A minibinder against pyridoxamine 5'-phosphate oxidase

The binder covered a surface of helices, strands and loops on pyridoxamine 5'-phosphate oxidase from Pseudomonas. Every structure and outcome here came from computation, and no affinity was measured.

Target sequence: MTPRPIEQFHHWWNEVKSTHALEHPGAMCVSTTDENGFPNARFVDLKSVDEEGFVFCTFLDSQKGNELQHNPKVALTFWWERPGYQVRVKGISSPVAKEKAEVYWQSRSRSAQLTTISCQQSQPLSSKQEMLEKFQNMKKAVGDNPIHKPENWGAFIVRPVTIEFLTFRESRLHLRECYTETPKGWEKKLLQP

Starting binder, 63 residues: EERILWIRVVETDNGIVVVAVFDENDSAKFYEFPESDLTDEEKEEIAELQKKYRGQDSDDFFQ

Backbone model:
Amino acid sequence: MTPRPIEQFHHWWNEVKSTHALEHPGAMCVSTTDENGFPNARFVDLKSVDEEGFVFCTFLDSQKGNELQHNPKVALTFWWERPGYQVRVKGISSPVAKEKAEVYWQSRSRSAQLTTISCQQSQPLSSKQEMLEKFQNMKKAVGDNPIHKPENWGAFIVRPVTIEFLTFRESRLHLRECYTETPKGWEKKLLQP
Amino acid sequence: EERILWIRVVETDNGIVVVAVFDENDSAKFYEFPESDLTDEEKEEIAELQKKYRGQDSDDFFQ
């Protein structure tokens, strides 16, 4: 039986976190496709990962949010320069149920929640001063009250169909281990660098 | 067995109690219970588990 790639991911993920060599080891590049077929890419933070997939939170009406709702095919890329790993995921995204999205919201600090409700991600901004004023006005308006999850904030889960683990080598003969989902489970292949 | 890092309990508007358990692998397990199916004792036990595993997820740096 081919080992499950999510177990390999957890092994590398725990190694990367335990070394503390990277400031943002959970940063992953999410590549989405617009209506004209152009790719767009940006970093987001990995929030959870298990056999169901890779979860990240975002504004559902941001560029990436709108694109994923239109085309759920997505790529995720992790770069862990120390200890020299790259992970590439090809997958299908789907929205996380509101009940589960609320859990991720409640786990955020109040400061992060305040920043989230103060802005309309991807919308034009006339100045940096406008941004600061929006933040201060929202902070004053909420006072000490609970900050509720906005309807346009949620999460996506990416179910992997392919996961590739790349181990960098000083020789440049990098080890590429590609797992592809099939009806019978995962198949593992080695790829040339 | 993976070590539990934190537990979060959320009661939804539709009367569902969601218990989320996060472990050291950043794996999340979600358990959903209709509130009507929970006794007062069970609700208290769930609340105590959340207190025991209060922990805090890290905030997003990117968005």
């Amino acid at each position: 039986m081919t080992p499950r790639p999510i177990e390999q991911f957890h092994h590398w993920w725990n190694e990367v976190k335990s070394t503390h060599a990277l400031e943002h080891p959970g940063a992953m590049c999410v590549s989405t496709t617009d209506e004209n077929g152009f790719p767009n890419a940006r970093f987001v933070d990995l929030k959870s990962v298990d056999e169901e997939g890779f979860v990240f939170c975002t504004f559902l009406d941001s560029q990436k949010g709108n694109e994923l709702q239109h085309n759920p095919k997505v790529a995720l890329t992790f770069w862990w320069e120390r200890p020299g790993y790259q992970v590439r995921v090809k997958g299908i995204s789907s929205p996380v149920a509101k009940e589960k999205a609320e859990v991720y919201w409640q786990s955020r600090s109040r400061s992060a929640q305040l920043t989230t409700i103060s802005c309309q991600q991807s919308q034009p901004l006339s100045s940096k001063q406008e941004m600061l004023e929006k933040f201060q006005n929202m902070k004053k308006a909420v006072g000490d009250n609970p900050i509720h999850k906005p309807e346009n904030w949620g999460a996506f889960i990416v179910r992997p169909v392919t996961i590739e683990f790349l181990t960098f080598r000083e020789s440049r003969l990098h080890l590429r281990e590609c797992y592809t989902e099939t009806p019978k489970g995962w198949e593992k292949k080695l790829l040339q660098p | 067995e993976e070590r539990i890092l934190w537990i979060r309990v959320v009661e939804t508007d539709n009367g569902i109690v969601v218990v989320a358990v996060f472990d050291e692998n950043d794996s999340a397990k979600f358990y959903e219970f209709p509130e009507s199916d929970l006794t007062d004792e069970e609700k208290e036990e769930i609340a105590e588990l959340q207190k025991k595993y209060r922990g805090q997820d890290s905030d997003d740096f990117f968005q």

The binder's three strands lay against the target helix carrying V103 and Y104, binder D26 paired its backbone with target V49, and the binder's tail ran past target D45 and K47. Each mutant was built from and compared with the baseline, the best design up to then.

The first mutant combined S to I at position 27, S to W at position 58 and F to L at position 62, and was predicted to impair binding. Binder F62 had rested on target H24, A27 and F43 to D45, which a smaller leucine might cover less well. The model placed the mutant unreliably, leaving its contacts unknown.

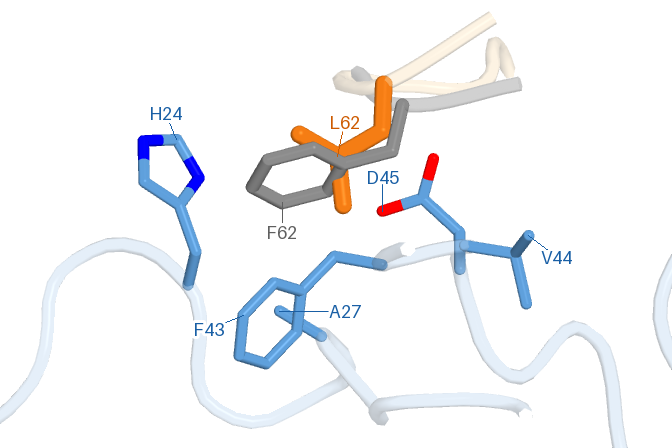
F to L at position 62 beside target H24, A27, F43, V44 and D45, with the old side chain gray, the new one orange and target residues blue. Throughout, dashed lines are the polar contacts of just the one model drawn; the text follows the consensus of the predictions, so the two can differ.

Next came V to H at position 10, A to M at position 20 and A to K at position 28, together predicted to impair binding. Binder V10 and A20 had both touched target V103. The replacements may have crowded the helix, though no dependable complex emerged.

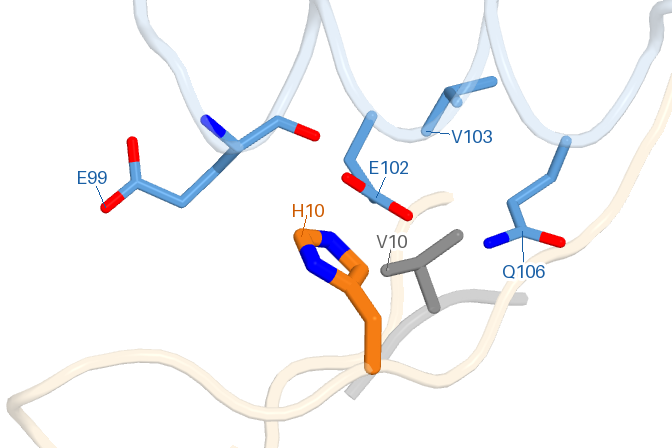
V to H at position 10, overlaid on the earlier pose, with target E99, E102, V103 and Q106.

R to I at position 8 with F to P at position 61 was predicted to improve binding. Binder I8 kept the arginine's contact with target V103 and traded Q106 for S107, plausibly a better hydrophobic match. Binder P61 still touched target H24 and D45 but lost the backbone hydrogen bond to D45, while binder S27 gained hydrogen bonds to target H10 and V49. Both mutations entered the baseline.

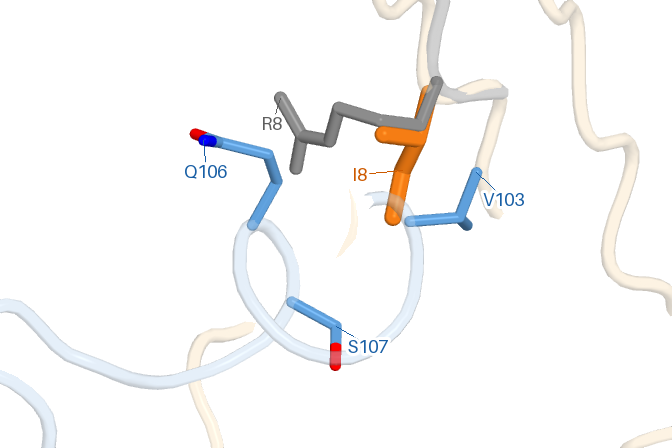
R to I at position 8, with target V103, Q106 and S107.

W to F at position 6 and F to P at position 22 were predicted to impair binding severely. Binder W6 had leaned on target S107, and binder F22 on target V103 and Y104. The mutant's placement was uncertain, but proline lacks both the aromatic ring and the backbone NH used in strand pairing, making it a likely culprit.

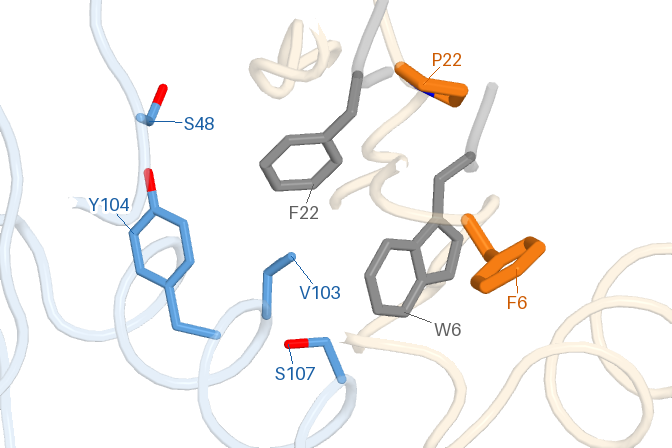
F to P at position 22 and W to F at position 6, with target S48, V103, Y104 and S107.

A mutant with V to I at position 10, V to R at position 18 and S to H at position 27 was predicted to impair binding greatly. The binder's valines had met the helix around target V103, and its serine had bonded to target H10 and V49. Larger residues perhaps lacked room, although no reliable structure showed this.

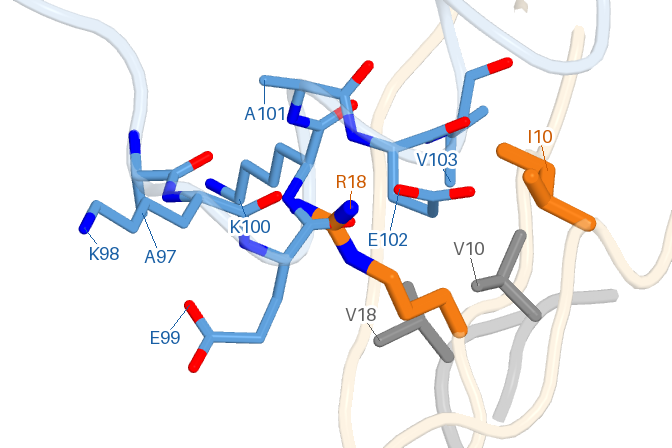
V to I at position 10 and V to R at position 18, overlaid on the earlier pose, with target A97 to V103.

A to D at position 20 plus D to S at position 57 was predicted to impair binding sharply. Binder A20 had touched target V103, and binder D57 target S109. The new arrangement was unresolved, but burying a carboxylate against valine would probably be costly.

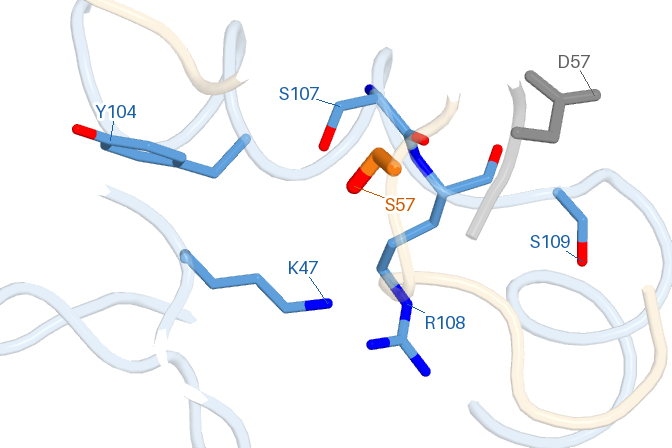
D to S at position 57, overlaid on the earlier pose, with target K47, Y104, S107, R108 and S109.

V to E at position 18, paired with D to N at position 60, was predicted to impair binding markedly. Glutamate would put negative charge near target E99, while asparagine would give up binder D60's salt bridge to target K47. With no trustworthy complex, both explanations remained inferences.

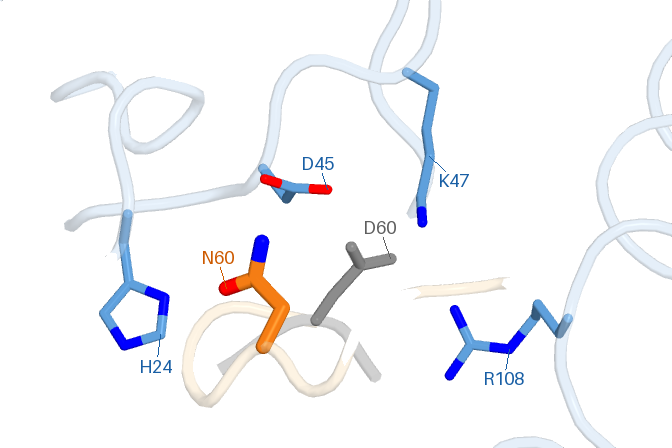
D to N at position 60, with target H24, D45, K47 and R108.

Together, I to Y at position 8, N to Y at position 25 and D to N at position 59 were predicted to impair binding heavily. Binder I8 had lain against target V103, binder N25 had hydrogen bonded to target N14, and binder D59 to target S109. The tyrosines may have been too bulky, but the model found no convincing fit.

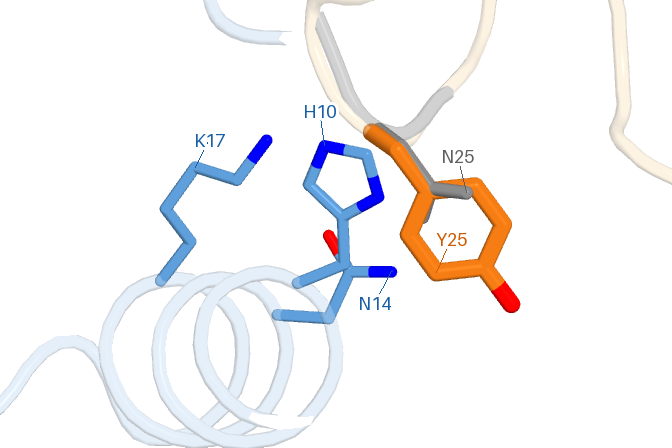
N to Y at position 25, with target H10, N14 and K17.

G to K at position 55 and Q to N at position 63 were predicted to improve binding. Binder K55 reached target S107, where glycine had made no lasting contact. Binder N63 replaced the glutamine's hydrogen bond to target Q121 with backbone bonds to target D45 and R108. Either could have steadied the tail, and both were kept.

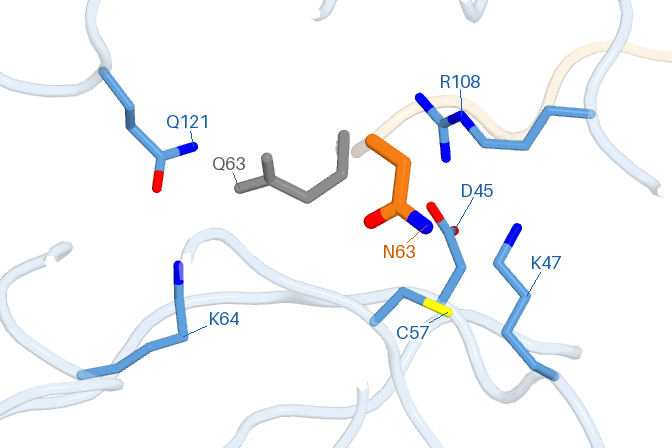
Q to N at position 63, with target D45, K47, R108 and Q121.

The combination of W to Y at position 6, A to V at position 28 and D to N at position 59 was predicted to improve binding. Binder V28 formed a backbone hydrogen bond to target D50, which alanine had only grazed, perhaps because valine favors a strand conformation. Binder Y6 lost touch with target S107, and binder N59 lost the bond to target S109. All three were carried forward, so N59, seen earlier alongside the tyrosines at 8 and 25, was tolerable here.

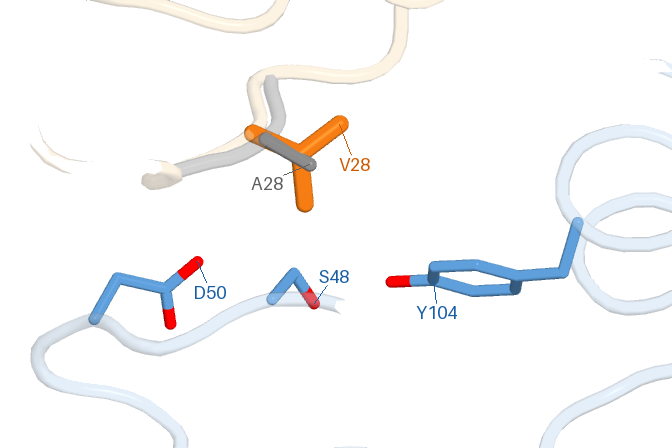
A to V at position 28, with target S48, D50 and Y104.

T to V at position 12 with F to M at position 30 was predicted to impair binding substantially. Binder V12 still met target E99, and binder M30 still met target K100, V103 and Y104, but binder V28 lost its bond to target D50. These contacts hardly explained so large a drop, though methionine may have fitted less snugly than a flat ring.

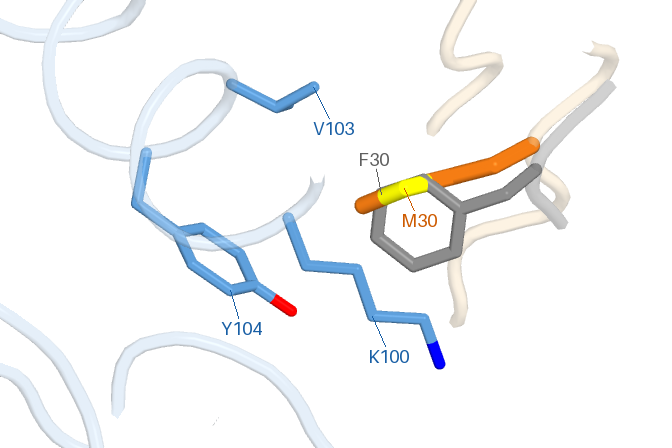
F to M at position 30, with target K100, V103 and Y104.

E to R at position 24 and F to H at position 30 were predicted to impair binding severely. Binder R24 preserved the backbone hydrogen bond to target K17. Binder H30 kept target K100 but lost V103 and Y104, suggesting that a smaller, polar ring covered this hydrophobic patch poorly.

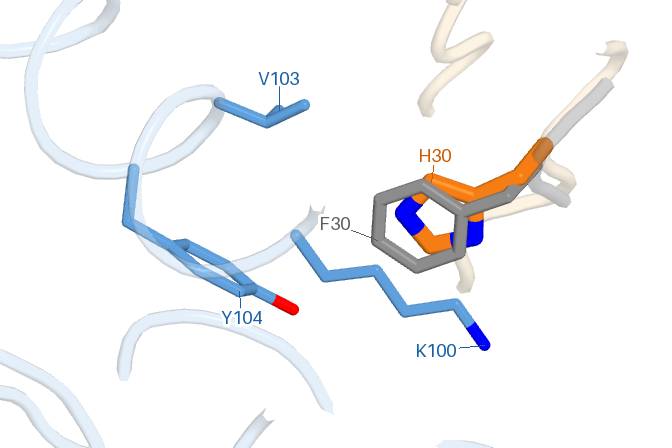
F to H at position 30, with target K100, V103 and Y104.

E to R at position 24, now with D to G at position 60, was predicted to impair binding. The bond to target K17 again survived, although arginine brought a like charge near that lysine. Glycine removed the salt bridge to target K47, and binder N63 lost its bonds to target D45 and R108, so the tail may have loosened.

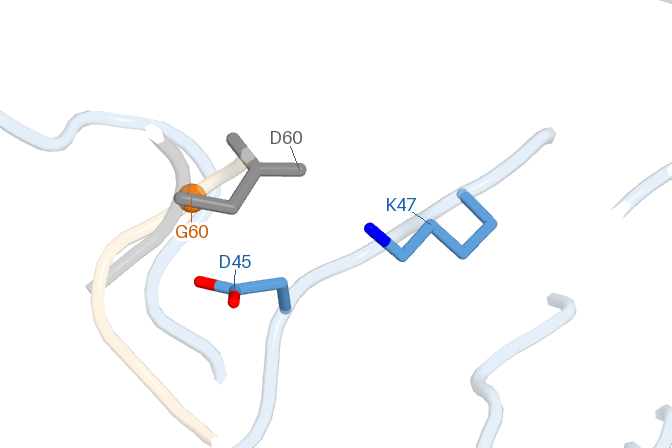
D to G at position 60, with target D45 and K47.

V to N at position 28 combined with F to V at position 62 was predicted to impair binding greatly. No credible complex resulted. Asparagine may have weakened the strand that bonded to target D50, and valine, like leucine earlier, offered less surface to the patch around target F43.

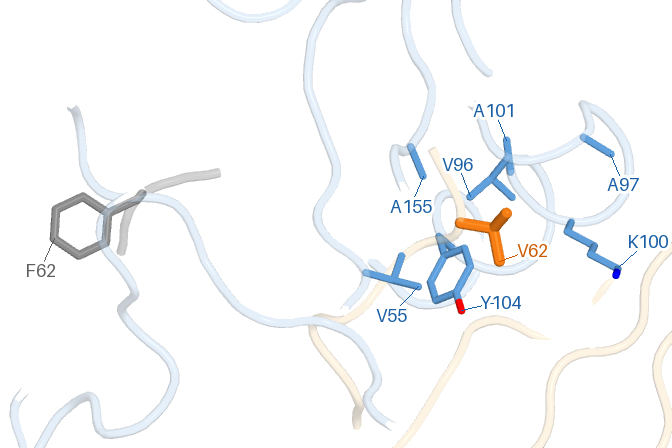
F to V at position 62, overlaid on the earlier pose, with target V55, V96, A97, K100, A101, Y104 and A155.

V to M at position 10 and E to L at position 24 were predicted to impair binding sharply. Binder V10 had sat against target E102, V103 and Q106, and binder E24 beside target K17. The new contacts were uncertain. Every larger residue tried at position 10 had accompanied a setback, hinting at limited space, but none was tested alone.

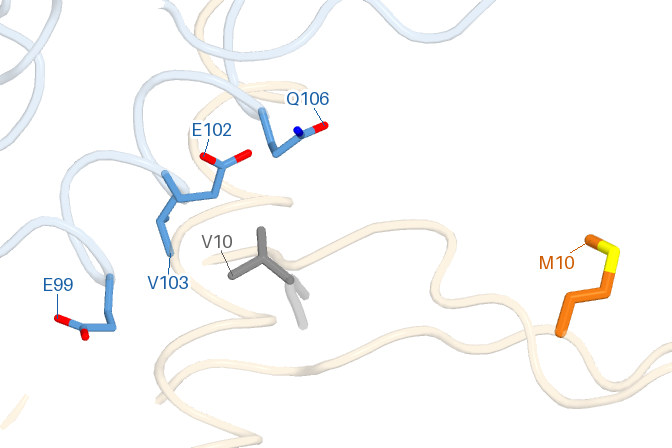
V to M at position 10, overlaid on the earlier pose, with target E99, E102, V103 and Q106.

E to F at position 32 with S to D at position 58 was predicted to improve binding. Neither old residue had a persistent target contact. Binder F32 now lay on target K100, probably against the lysine's hydrocarbon stem, while binder D58 only brushed target K47. Binder V18 also met target V103, and binder N63 exchanged its bonds to target D45 and R108 for one to Q121. Both mutations joined the baseline.

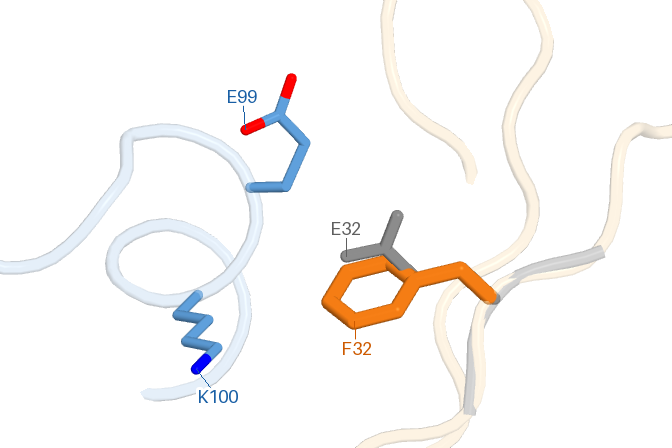
E to F at position 32, with target E99 and K100.

N to E at position 14, A to G at position 20 and F to Y at position 33 were predicted to impair binding heavily. Binder E14 and Y33 made no steady contact with the target. Binder G20 nearly lost target V103, and binder V28 lost its bond to target D50. Glycine may have left a gap and made the strand more flexible.

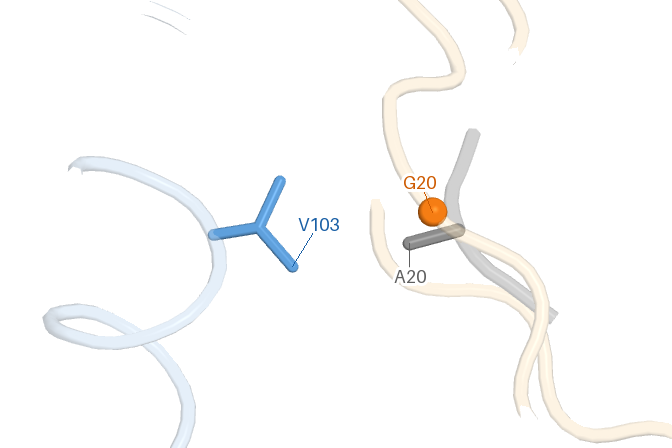
A to G at position 20, with target V103.

The best design overall was the baseline that had gained F32 and D58, and it was predicted to improve binding greatly over the start, with a confidently modelled interface.

Final binder: EERILYIIVVETDNGIVVVAVFDENDSVKFYFFPESDLTDEEKEEIAELQKKYRKQDDNDPFN

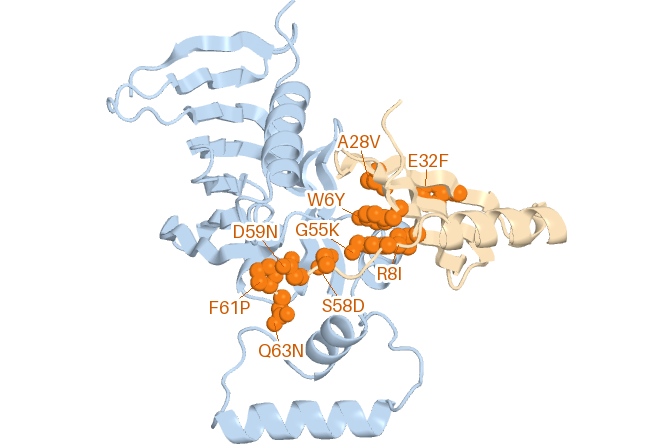
The final complex, with the target pale blue, the binder pale orange and side chains that differ from the start as orange spheres.

Since mutations always came in groups, preferences at single positions remained inferences. The predictions favored a hydrophobic face on the helix around target V103: binder I8, compact V10, V18 and A20, and aromatic F22 and F30, with F32 reaching target K100. They favored backbone pairing from binder D26 and V28 to target V49 and D50, with small polar N25 and S27 nearby and D26 facing target K17. In the tail, they favored binder K55 on target S107, an acidic D60 for target K47 and an aromatic F62 beside target F43. They disfavored mutants that added bulk or charge at binder positions 10, 18 or 20, put glycine at 20 or proline at 22, replaced the phenylalanine at 30 or 62, or removed the charge at 60.